# A minibinder against the MIP18 family-like domain-containing protein from Chloroflexota

Target, MIP18 family-like domain-containing protein: MLNEDMVRAALRNVYDPEIGLNIVDLGLVYNIDVVEEGKRVNIDMTLTTPACPAGPMIIDNAQKEVMTLRDVHPELAETKINLVWTPFWNPSLMSEDAKAELGYF

Starting minibinder, the first parent sequence: SRRLRARRLRRRLRELTNLYRYYMSQFPDNRNVINYFLRQFRRLLREVRRLAREDDDDDEVRRELRDMIREIEDILDILERRRR

The predicted pose of the binder on its target:
């Protein structure tokens, strides 16, 4: 059955092109919910700023990457990306590796 | 820094390898599973190779990147043989 670990791994293929890091390491993915026995994935995510010009592309790429999981999990019918702003993103949400890489310790 | 980027790629390789091992144990001859992981390891290999081409005097980082490349290539060889 499709699980959150597989979804999260797929999302590591999605980059914020302005920062050069994937959206999982940036801390942009707030929630992953696999529902209806793997038929639907709901993702709550944000962007580094509401004015991010790459936002629509990032969201589209996230949906497309998760939907490639149909190759292994043909029951997957739908991925919904919910763009949220609470909490607003900040650098403390990045993974430890990402914080170290960008100098936030 | 190149050292920190290499560490991040190593963690991604570990994550992907764990998923690959799980799926191959559950679905050992599933061609869709084989093809999915071929694509994922090829994508990661491109990233590791790109970082490895950056010139750097750090011998530890250079060796780590070469180790990652070899590990990925070994997995790809297994997957390609299983696909045939």
């Amino acid at each position: 059955m499709l699980n959150e670990d597989m979804v999260r791994a797929a999302l590591r293929n999605v980059y914020d092109p302005e920062i050069g890091l994937n959206i999982v390491d940036l801390g942009l993915v707030y929630n992953i919910d696999v529902v209806e026995e793997g038929k639907r994935v709901n993702i709550d995510m944000t962007l580094t700023t509401p004015a991010c010009p790459a936002g629509p592309m990032i969201i589209d790429n996230a949906q497309k990457e998760v939907m490639t999981l149909r190759d292994v999990h043909p029951e997957l019918a739908e991925t919904k990306i919910n763009l949220v702003w609470t909490p607003f993103w900040n650098p403390s949400l990045m993974s430890e590796d990402a914080k170290a890489e960008l100098g936030y310790f | 820094s190149r050292r920190l980027r290499a560490r991040r790629l190593r963690r991604r390789l570990r994550e992907l390898t764990n998923l690959y091992r799980y799926y191959m144990s559950q679905f050992p001859d599933n061609r869709n599973v084989i093809n999915y992981f071929l694509r994922q390891f090829r994508r990661l290999l491109r990233e590791v190779r790109r970082l490895a081409r950056e010139d750097d005097d750090d011998d530890e980082v250079r060796r780590e990147l070469r180790d990652m490349i070899r590990e990925i290539e070994d997995i790809l060889d297994i997957l390609e043989r299983r696909r045939r």

The structures and binding effects described here are all computed rather than measured, and they could be wrong.

## Helix 1 and the target's acidic patch

Round 1 tests R8H/R12Y. Predicted affinity is much lower, and the parent sequence stays as it is. Both positions are on the binder's helix 1. In the parent, binder R8 packs on target L21 and D25 and forms a salt bridge with target E101, while binder R12 packs on target R12 and hydrogen-bonds to target Y15. With both changed, the model no longer places the binder reliably, so no new contacts can be read. Histidine is mostly uncharged at neutral pH, which probably makes it a weaker partner for E101.

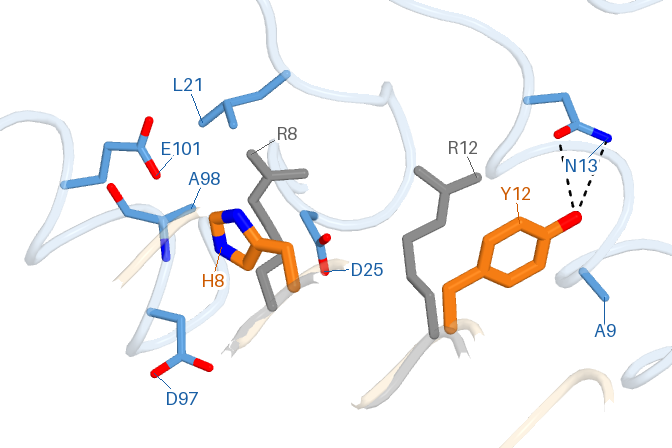
Close-up of R8H and R12Y (old side chains gray, new ones orange) with target residues A9, N13, L21, D25, D97, A98 and E101 in blue. Here and below, any dashes link polar atoms that lie close in one sampled model; the description keeps to bonds found in a majority of the models.

Round 2 tests L4F/R8H/E47F, and predicted affinity is again much lower; the parent is kept. Binder L4, near the start of helix 1, packs on target A100 and E101, whereas F4 reaches only A100. H8 keeps a hydrogen bond to D25 but loses L21 and the salt bridge with E101. On helix 2, E47 gives up its hydrogen bond to target Y15, and F47 packs on that ring instead. Elsewhere, binder R12 gains a hydrogen bond to target N13, and binder F37 loses target M6. The lost charge pairing at E101 is a likely cost, though three changes share the result.

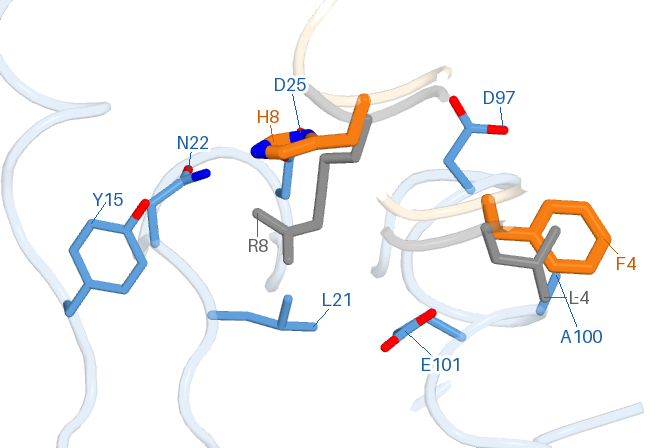
Close-up of L4F and R8H with target residues Y15, L21, N22, D25, D97, A100 and E101.

Round 3 tests S1R/R5M/R12E. The parent sequence survives this one too, since predicted affinity is much lower. S1 hardly meets target E101 from the binder's flexible start, R5 packs on E101 from helix 1, and R12 has the contacts with target R12 and Y15 described above. The changed complex has no dependable placement. Methionine at position 5 removes a positive charge beside E101, which may contribute, but the round cannot separate this from the other two changes.

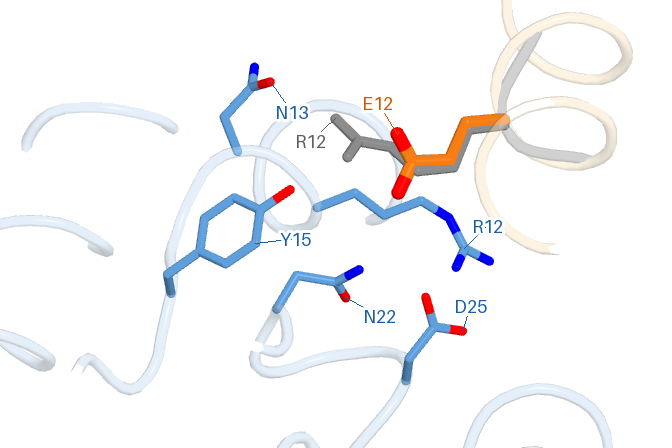
Close-up of R12E, laid onto the earlier design's pose, with target residues R12, N13, Y15, N22 and D25.

## Y36, E15 and the helix 2 arginines

Round 4 tests R12V/N32R/Y36W. Predicted affinity is lower, by a plain rather than a large margin, so the parent stands. Binder Y36, on helix 2, packs on target M6, L69 and V72. W36 keeps these, adds T68 and D71, and forms a hydrogen bond to T68. R32 packs on D71, where N32 made only slight contact with D71 and V72. V12, by contrast, loses the hydrogen bond to Y15 and nearly all its contact with target R12. Binder E15 also stops packing on target R12. Binder R11 gains a salt bridge with D25 but comes close to target R12, and this meeting of like charges may offset some of what is gained. Extra contacts at position 36 are not enough to lift the whole set.

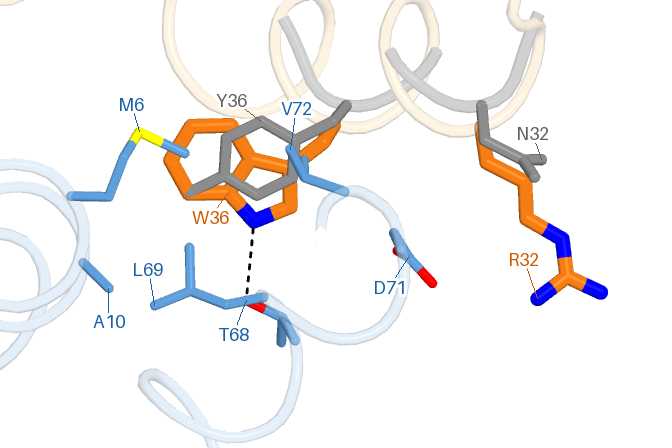
Close-up of N32R and Y36W with target residues M6, A10, T68, L69, D71 and V72.

Round 5 tests R5H/E15R/R43S. The result is much lower predicted affinity, and nothing is carried forward. E15, midway along helix 1, packs on target A9 and R12 and forms a salt bridge with R12. R43, on helix 2, packs on target N13 and pairs with target E65, while R5 packs on E101. No reliable arrangement is predicted after the changes. E15R puts a positive side chain where a negative one had faced target R12, so repulsion is a reasonable inference.

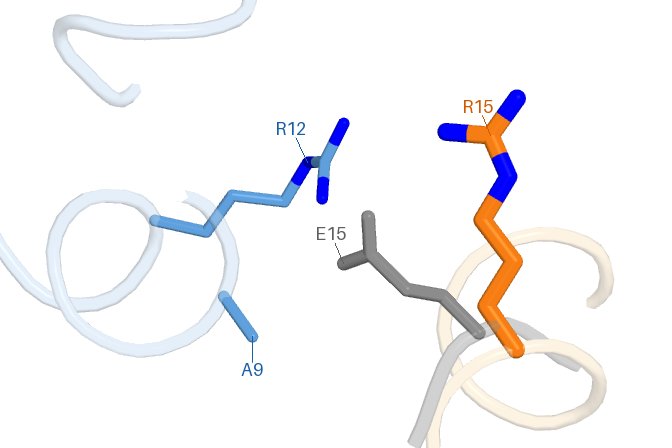
Close-up of E15R with target residues A9 and R12.

Round 6 tests L4F/E15D. Predicted affinity is much lower, and the parent is retained. Here F4 keeps both of leucine's partners, target A100 and E101. D15 keeps the salt bridge with target R12 but no longer packs on A9 or R12. Aspartate has the same charge as glutamate on a shorter side chain, so reduced reach probably explains the lost packing. The contacts differ at position 15 rather than 4, yet the two changes are not tested apart.

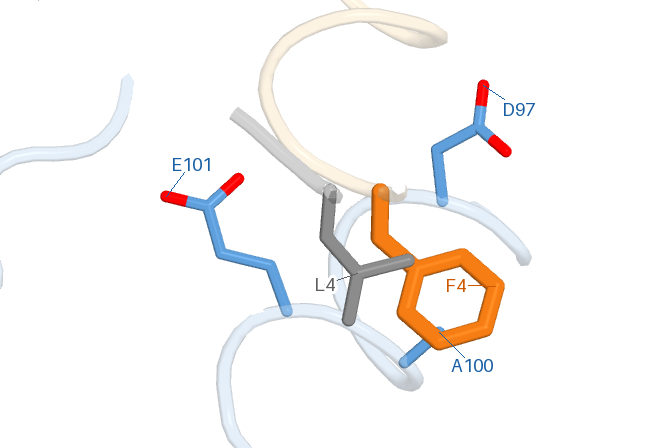
Close-up of L4F with target residues D97, A100 and E101.

Round 7 tests R12Q/E15Y/L19W. Once more the parent remains, with predicted affinity much lower. L19 lies farther along helix 1 and packs on target M6; E15 and R12 have the roles already described. The new complex cannot be placed with confidence. Tyrosine at 15 is neutral and cannot replace glutamate's salt bridge with target R12, which is one probable cost among three changes.

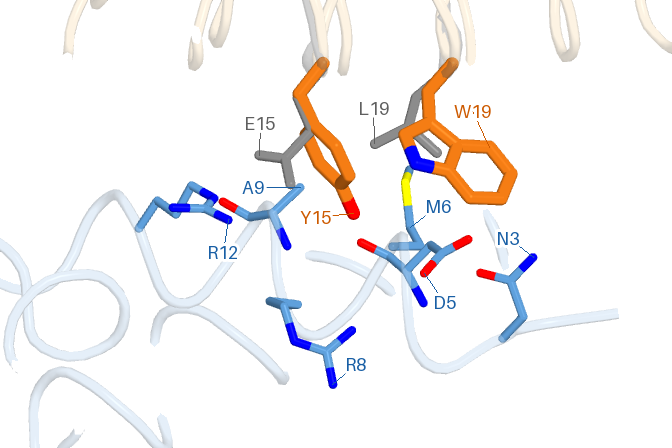
Close-up of E15Y and L19W, laid onto the earlier design's pose, with target residues N3, D5, M6, R8, A9 and R12.

Round 8 tests R43A/E47L, two changes on helix 2. Predicted affinity is much lower, and the parent is unchanged. In the parent, R43 packs on target N13 and pairs with E65, and E47 hydrogen-bonds to Y15. The changed pair leaves the binder without a trustworthy position on the target. Neither alanine nor leucine has a side chain that can make these polar contacts, so their loss is a plausible cause.

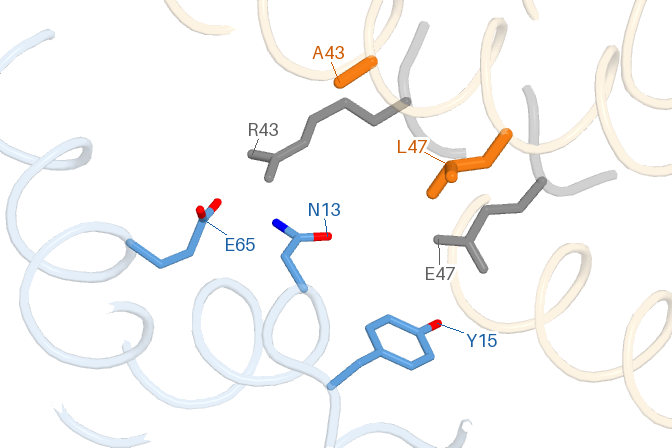
Close-up of R43A and E47L with target residues N13, Y15 and E65.

## The helix 1 start and the hydrophobic centre

Round 9 tests L4P/F27Q/V33A. Predicted affinity is higher, and all three changes enter the parent sequence. P4 still packs on target A100 and E101, as L4 did, and A33 on helix 2 still packs on target V72, as V33 did. Position 27, in the loop between the helices, has no steady target contact before or after. The contacts therefore do not explain the gain. Polar glutamine may suit that loop better than phenylalanine, but no change can be credited separately.

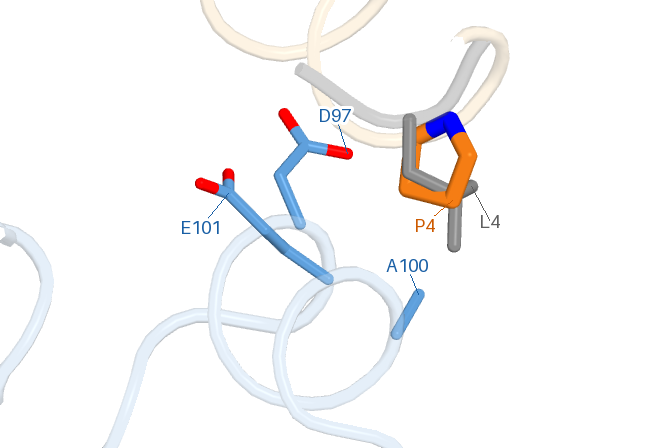
Close-up of L4P with target residues D97, A100 and E101.

Round 10 tests L19F/E47R on the new parent. Predicted affinity is much lower, so neither change is kept. L19 now packs on target D5 as well as M6, and E47 still hydrogen-bonds to Y15. After the changes, the model offers no firm placement. Phenylalanine is larger than leucine and may fit poorly beside M6, but E47R changes in the same round and the cause stays open.

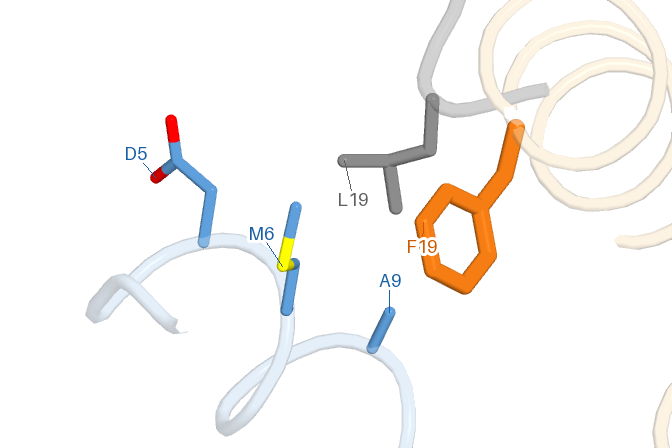
Close-up of L19F with target residues D5, M6 and A9.

Round 11 tests R11V/L19F. With predicted affinity much lower, the parent is left alone. Binder R11, on helix 1, has a salt bridge with target D97; V11 loses it and only grazes target R12. F19 keeps D5 and M6 and adds A9. Around them, R7 gains packing on D97, R8 a salt bridge with D25, and Y36 packing on D71. In exchange, E15 loses A9, A33 loses V72 and Y36 loses M6. Uncharged valine cannot pair with D97, which is a likely part of the penalty.

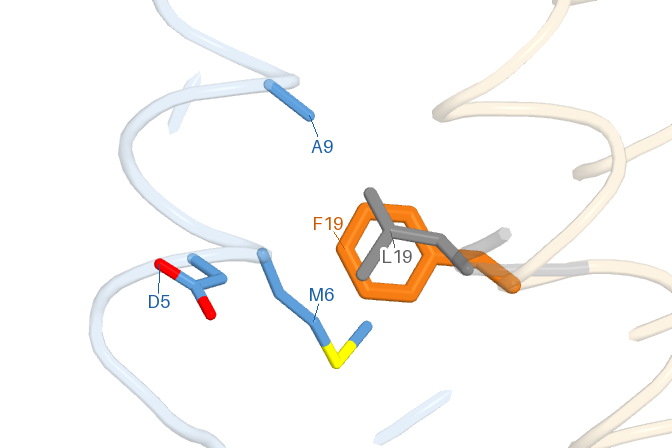
Close-up of L19F, tested here with R11V, showing target residues D5, M6 and A9.

Round 12 tests R7Y/R8Q/Y22E. Predicted affinity is much lower, and the parent holds its place. R7 has a salt bridge with target D97, but Y7 makes only slight contact there. R8 packs on L21, D25 and D97 and pairs with E101; Q8 retains only the packing on D97. R5 picks up a salt bridge with E101, while A33 loses V72. Position 22 has no steady target contact with either residue. Removing two positive charges next to target acids probably hurts, even with R5 covering E101.

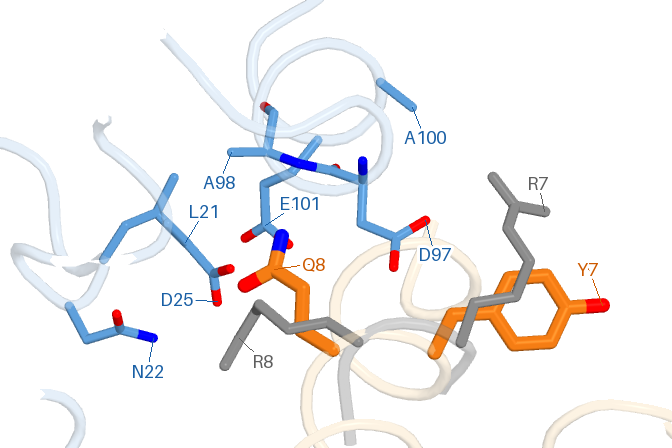
Close-up of R7Y and R8Q with target residues L21, N22, D25, D97, A98, A100 and E101.

Round 13 tests L19Q/Y23L/Y36F. The parent stays, because predicted affinity is much lower. All three residues meet target M6: L19 also touches D5, Y23 packs on V72 and H73 and hydrogen-bonds to H73, and Y36 packs on L69 and V72. No reliable complex is predicted for the changed binder. Polar glutamine is a poor match for hydrophobic M6, and leucine at 23 cannot make a side-chain hydrogen bond to H73. The shares of the three changes are unknown.

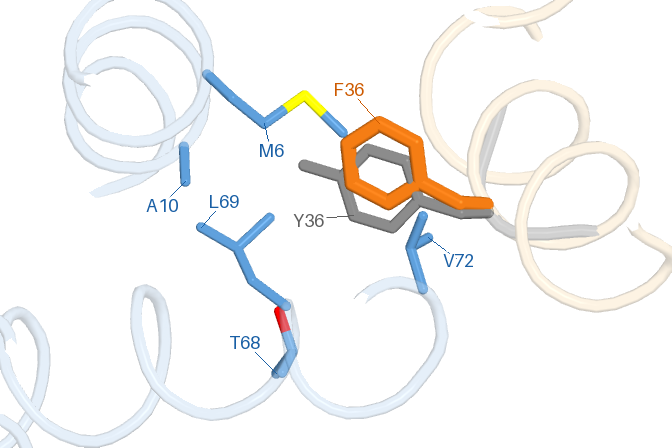
Close-up of Y36F, laid onto the earlier design's pose, with target residues M6, A10, T68, L69 and V72.

## Positions 12 and 47 near target Y15

Round 14 tests R12Q/E47R. Predicted affinity is higher, and both changes join the parent sequence. In this parent, binder R12 packs on target R12 and no longer has the hydrogen bond to Y15; Q12 keeps the packing. R47 keeps the hydrogen bond that E47 made to Y15 and also packs on that residue, which may help. E47R also appears in round 10, where its partner is L19F and the prediction falls, so the outcome depends on what accompanies it.

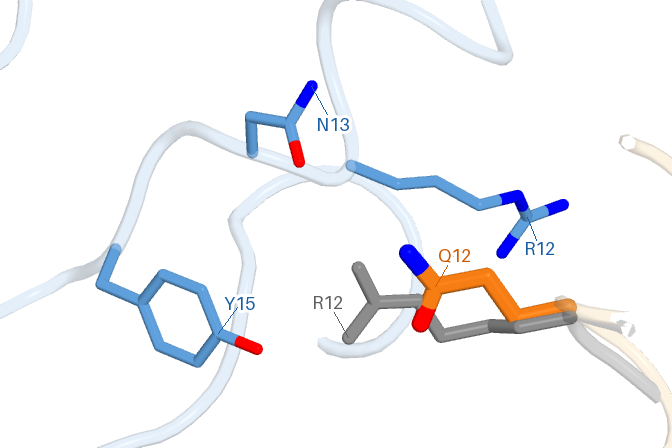
Close-up of R12Q with target residues R12, N13 and Y15.

Round 15 tests P4F/R7K/R47S. Predicted affinity is plainly lower, and the parent is kept. F4 packs on target A100 and E101 just as P4 does. K7 has the same charge as R7 but trades the salt bridge with D97 for slight contact. S47 has no steady contact with the target, whereas R47 both packs on Y15 and hydrogen-bonds to it. Serine is probably too short to replace arginine there.

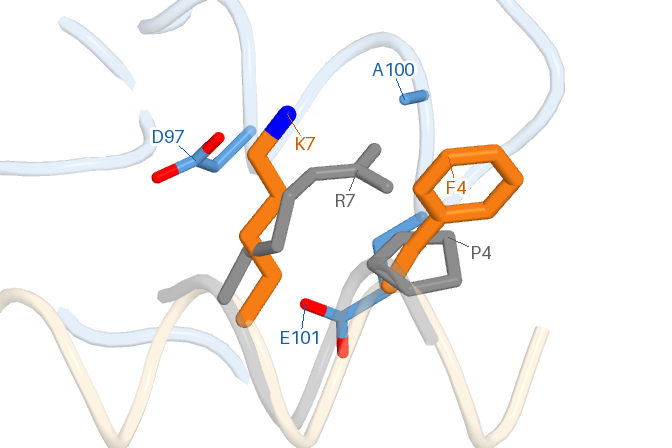
Close-up of P4F and R7K with target residues D97, A100 and E101.

Round 16 tests R11V/L19F, the pair from round 11, now on the updated parent. Predicted affinity is lower, though the drop is smaller than before, and the parent does not change. V11 again gives up the salt bridge with D97 for slight contact with target R12, and F19 again adds A9 to D5 and M6. P4, R7 and R8 gain packing on D97, but Y36 and F37 both lose M6. Packing on D97 probably does not replace the charge pairing that R11 supplied.

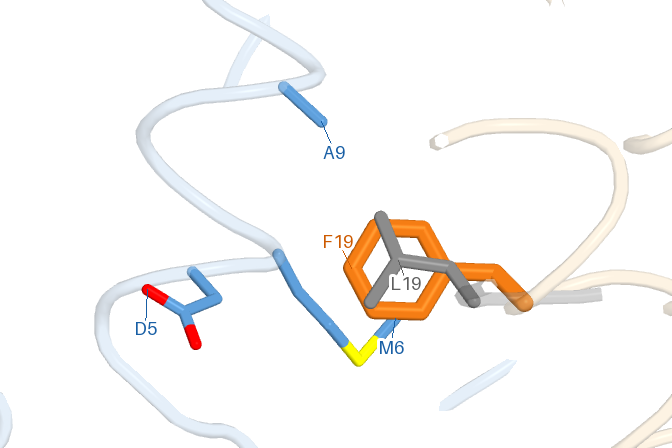
Close-up of L19F on the updated parent, with target residues D5, M6 and A9.

## The salt-bridge network and Y23

Round 17 tests E15Y/N32Y. Predicted affinity is much lower, and the parent is untouched. E15 packs on target A9 and R12 and pairs with R12, while N32 makes slight contact with D71 and V72. The changed binder has no settled position in the model. As in round 7, neutral tyrosine cannot supply the negative charge facing target R12, a likely cost that N32Y leaves unproven.

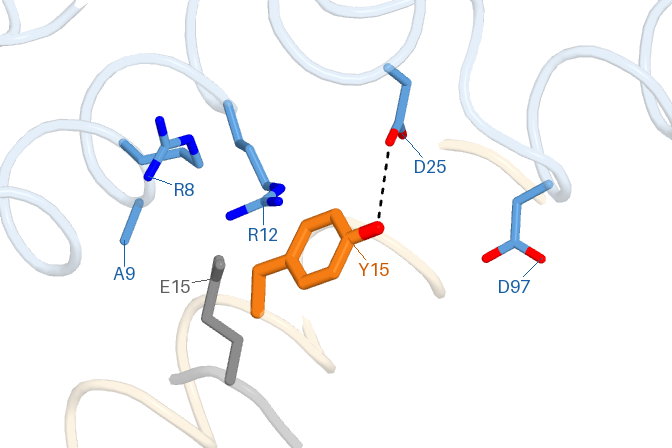
Close-up of E15Y with target residues R8, A9, R12, D25 and D97.

Round 18 tests R5M/R39F/R43I. Here too predicted affinity is much lower, and the parent remains. R5 packs on target E101, R39 has a salt bridge with D71, and R43 packs on N13 and pairs with E65. The replacements leave no dependable complex to inspect. Three positive side chains facing target acids become uncharged together, which probably weakens the match.

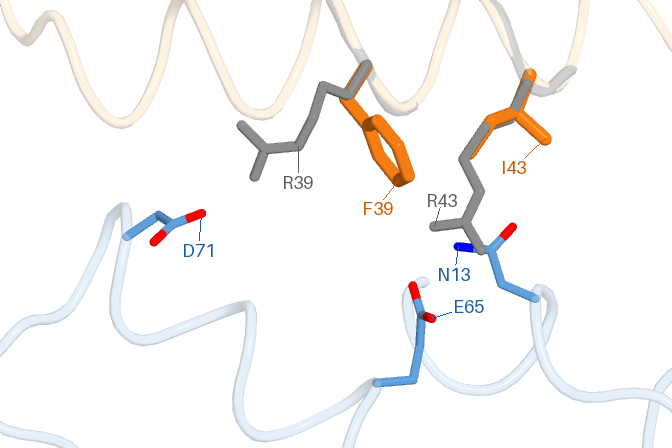
Close-up of R39F and R43I, laid onto the earlier design's pose, with target residues N13, E65 and D71.

Round 19 tests R8A/Y23L. Predicted affinity is much lower, and the parent sequence is retained. A8 loses R8's packing on L21 and its salt bridge with E101, leaving slight contact with D25 and D97. L23 still packs on M6 and V72 but loses both the packing and the hydrogen bond at H73. R5 takes up a salt bridge with E101 and R11 one with D25, though R11 also comes near target R12. E15 loses A9, and Y36 and F37 lose M6. Alanine is too small and uncharged to replace arginine, so its cost is probably not fully repaid by R5.

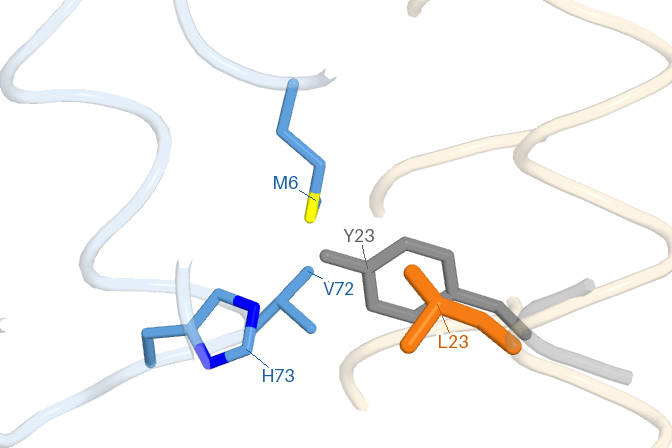
Close-up of Y23L with target residues M6, V72 and H73.

## The resulting interface

The best design overall is the parent from round 14, which differs from the start by L4P/R12Q/F27Q/V33A/E47R. Its predicted affinity is much higher than that of the starting minibinder, and its predicted interface is confident.

Best design: SRRPRARRLRRQLRELTNLYRYYMSQQPDNRNAINYFLRQFRRLLRRVRRLAREDDDDDEVRRELRDMIREIEDILDILERRRR

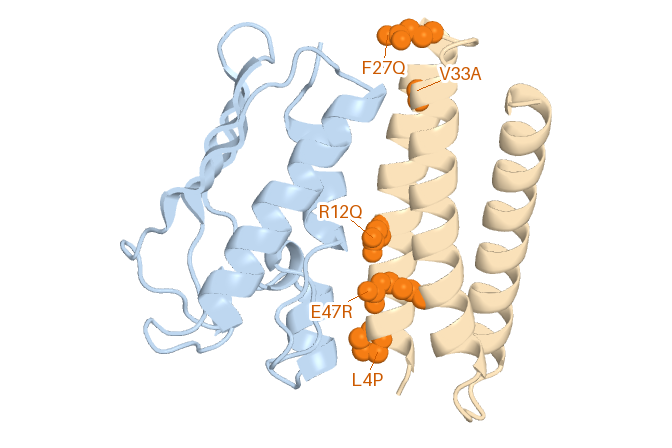
The whole final complex, with the target pale blue, the binder pale orange and the side chains that differ from the start shown as orange spheres.

## What this target wants from a binder

The predictions favor positive charge along much of the binder. R7 and R11 pair with target D97, R8 with E101, R39 with D71 and R43 with E65, while R5 packs on E101. Every replacement tried at these positions accompanies lower predicted affinity. At position 7, even charge-preserving lysine loses the salt bridge. Each replacement comes with other changes, so the cost of any one remains uncertain.

Position 15 calls for the opposite charge. Glutamate pairs with target R12 and packs on A9; arginine, tyrosine and the shorter aspartate all appear in rounds with much lower predictions. Glutamate's charge and length together are the safest choice.

The centre needs well-fitted hydrophobic and aromatic side chains around target M6 and V72. Leucine is favored at 19 over phenylalanine, tryptophan or glutamine, and tyrosine at 23 over leucine, which loses H73. At 36, tyrosine is favored over phenylalanine and tryptophan, although tryptophan gains contacts. A larger contact area alone is a poor guide.

Some positions are more adaptable. Proline at 4, glutamine at 27 and alanine at 33 arrive together in an improved design, so their separate value is unknown. Phenylalanine at 4 never appears in a round that improves. Near target Y15 and R12, glutamine at 12 with arginine at 47 is favored as a pair, while phenylalanine, leucine and serine at 47 accompany lower predictions.

The predictions thus advise keeping the arginines that face target acids, the glutamate that faces target R12 and the compact packing around M6. What to avoid is uncharged replacements in the salt-bridge network, like charges near target R12, and bulk added at position 19.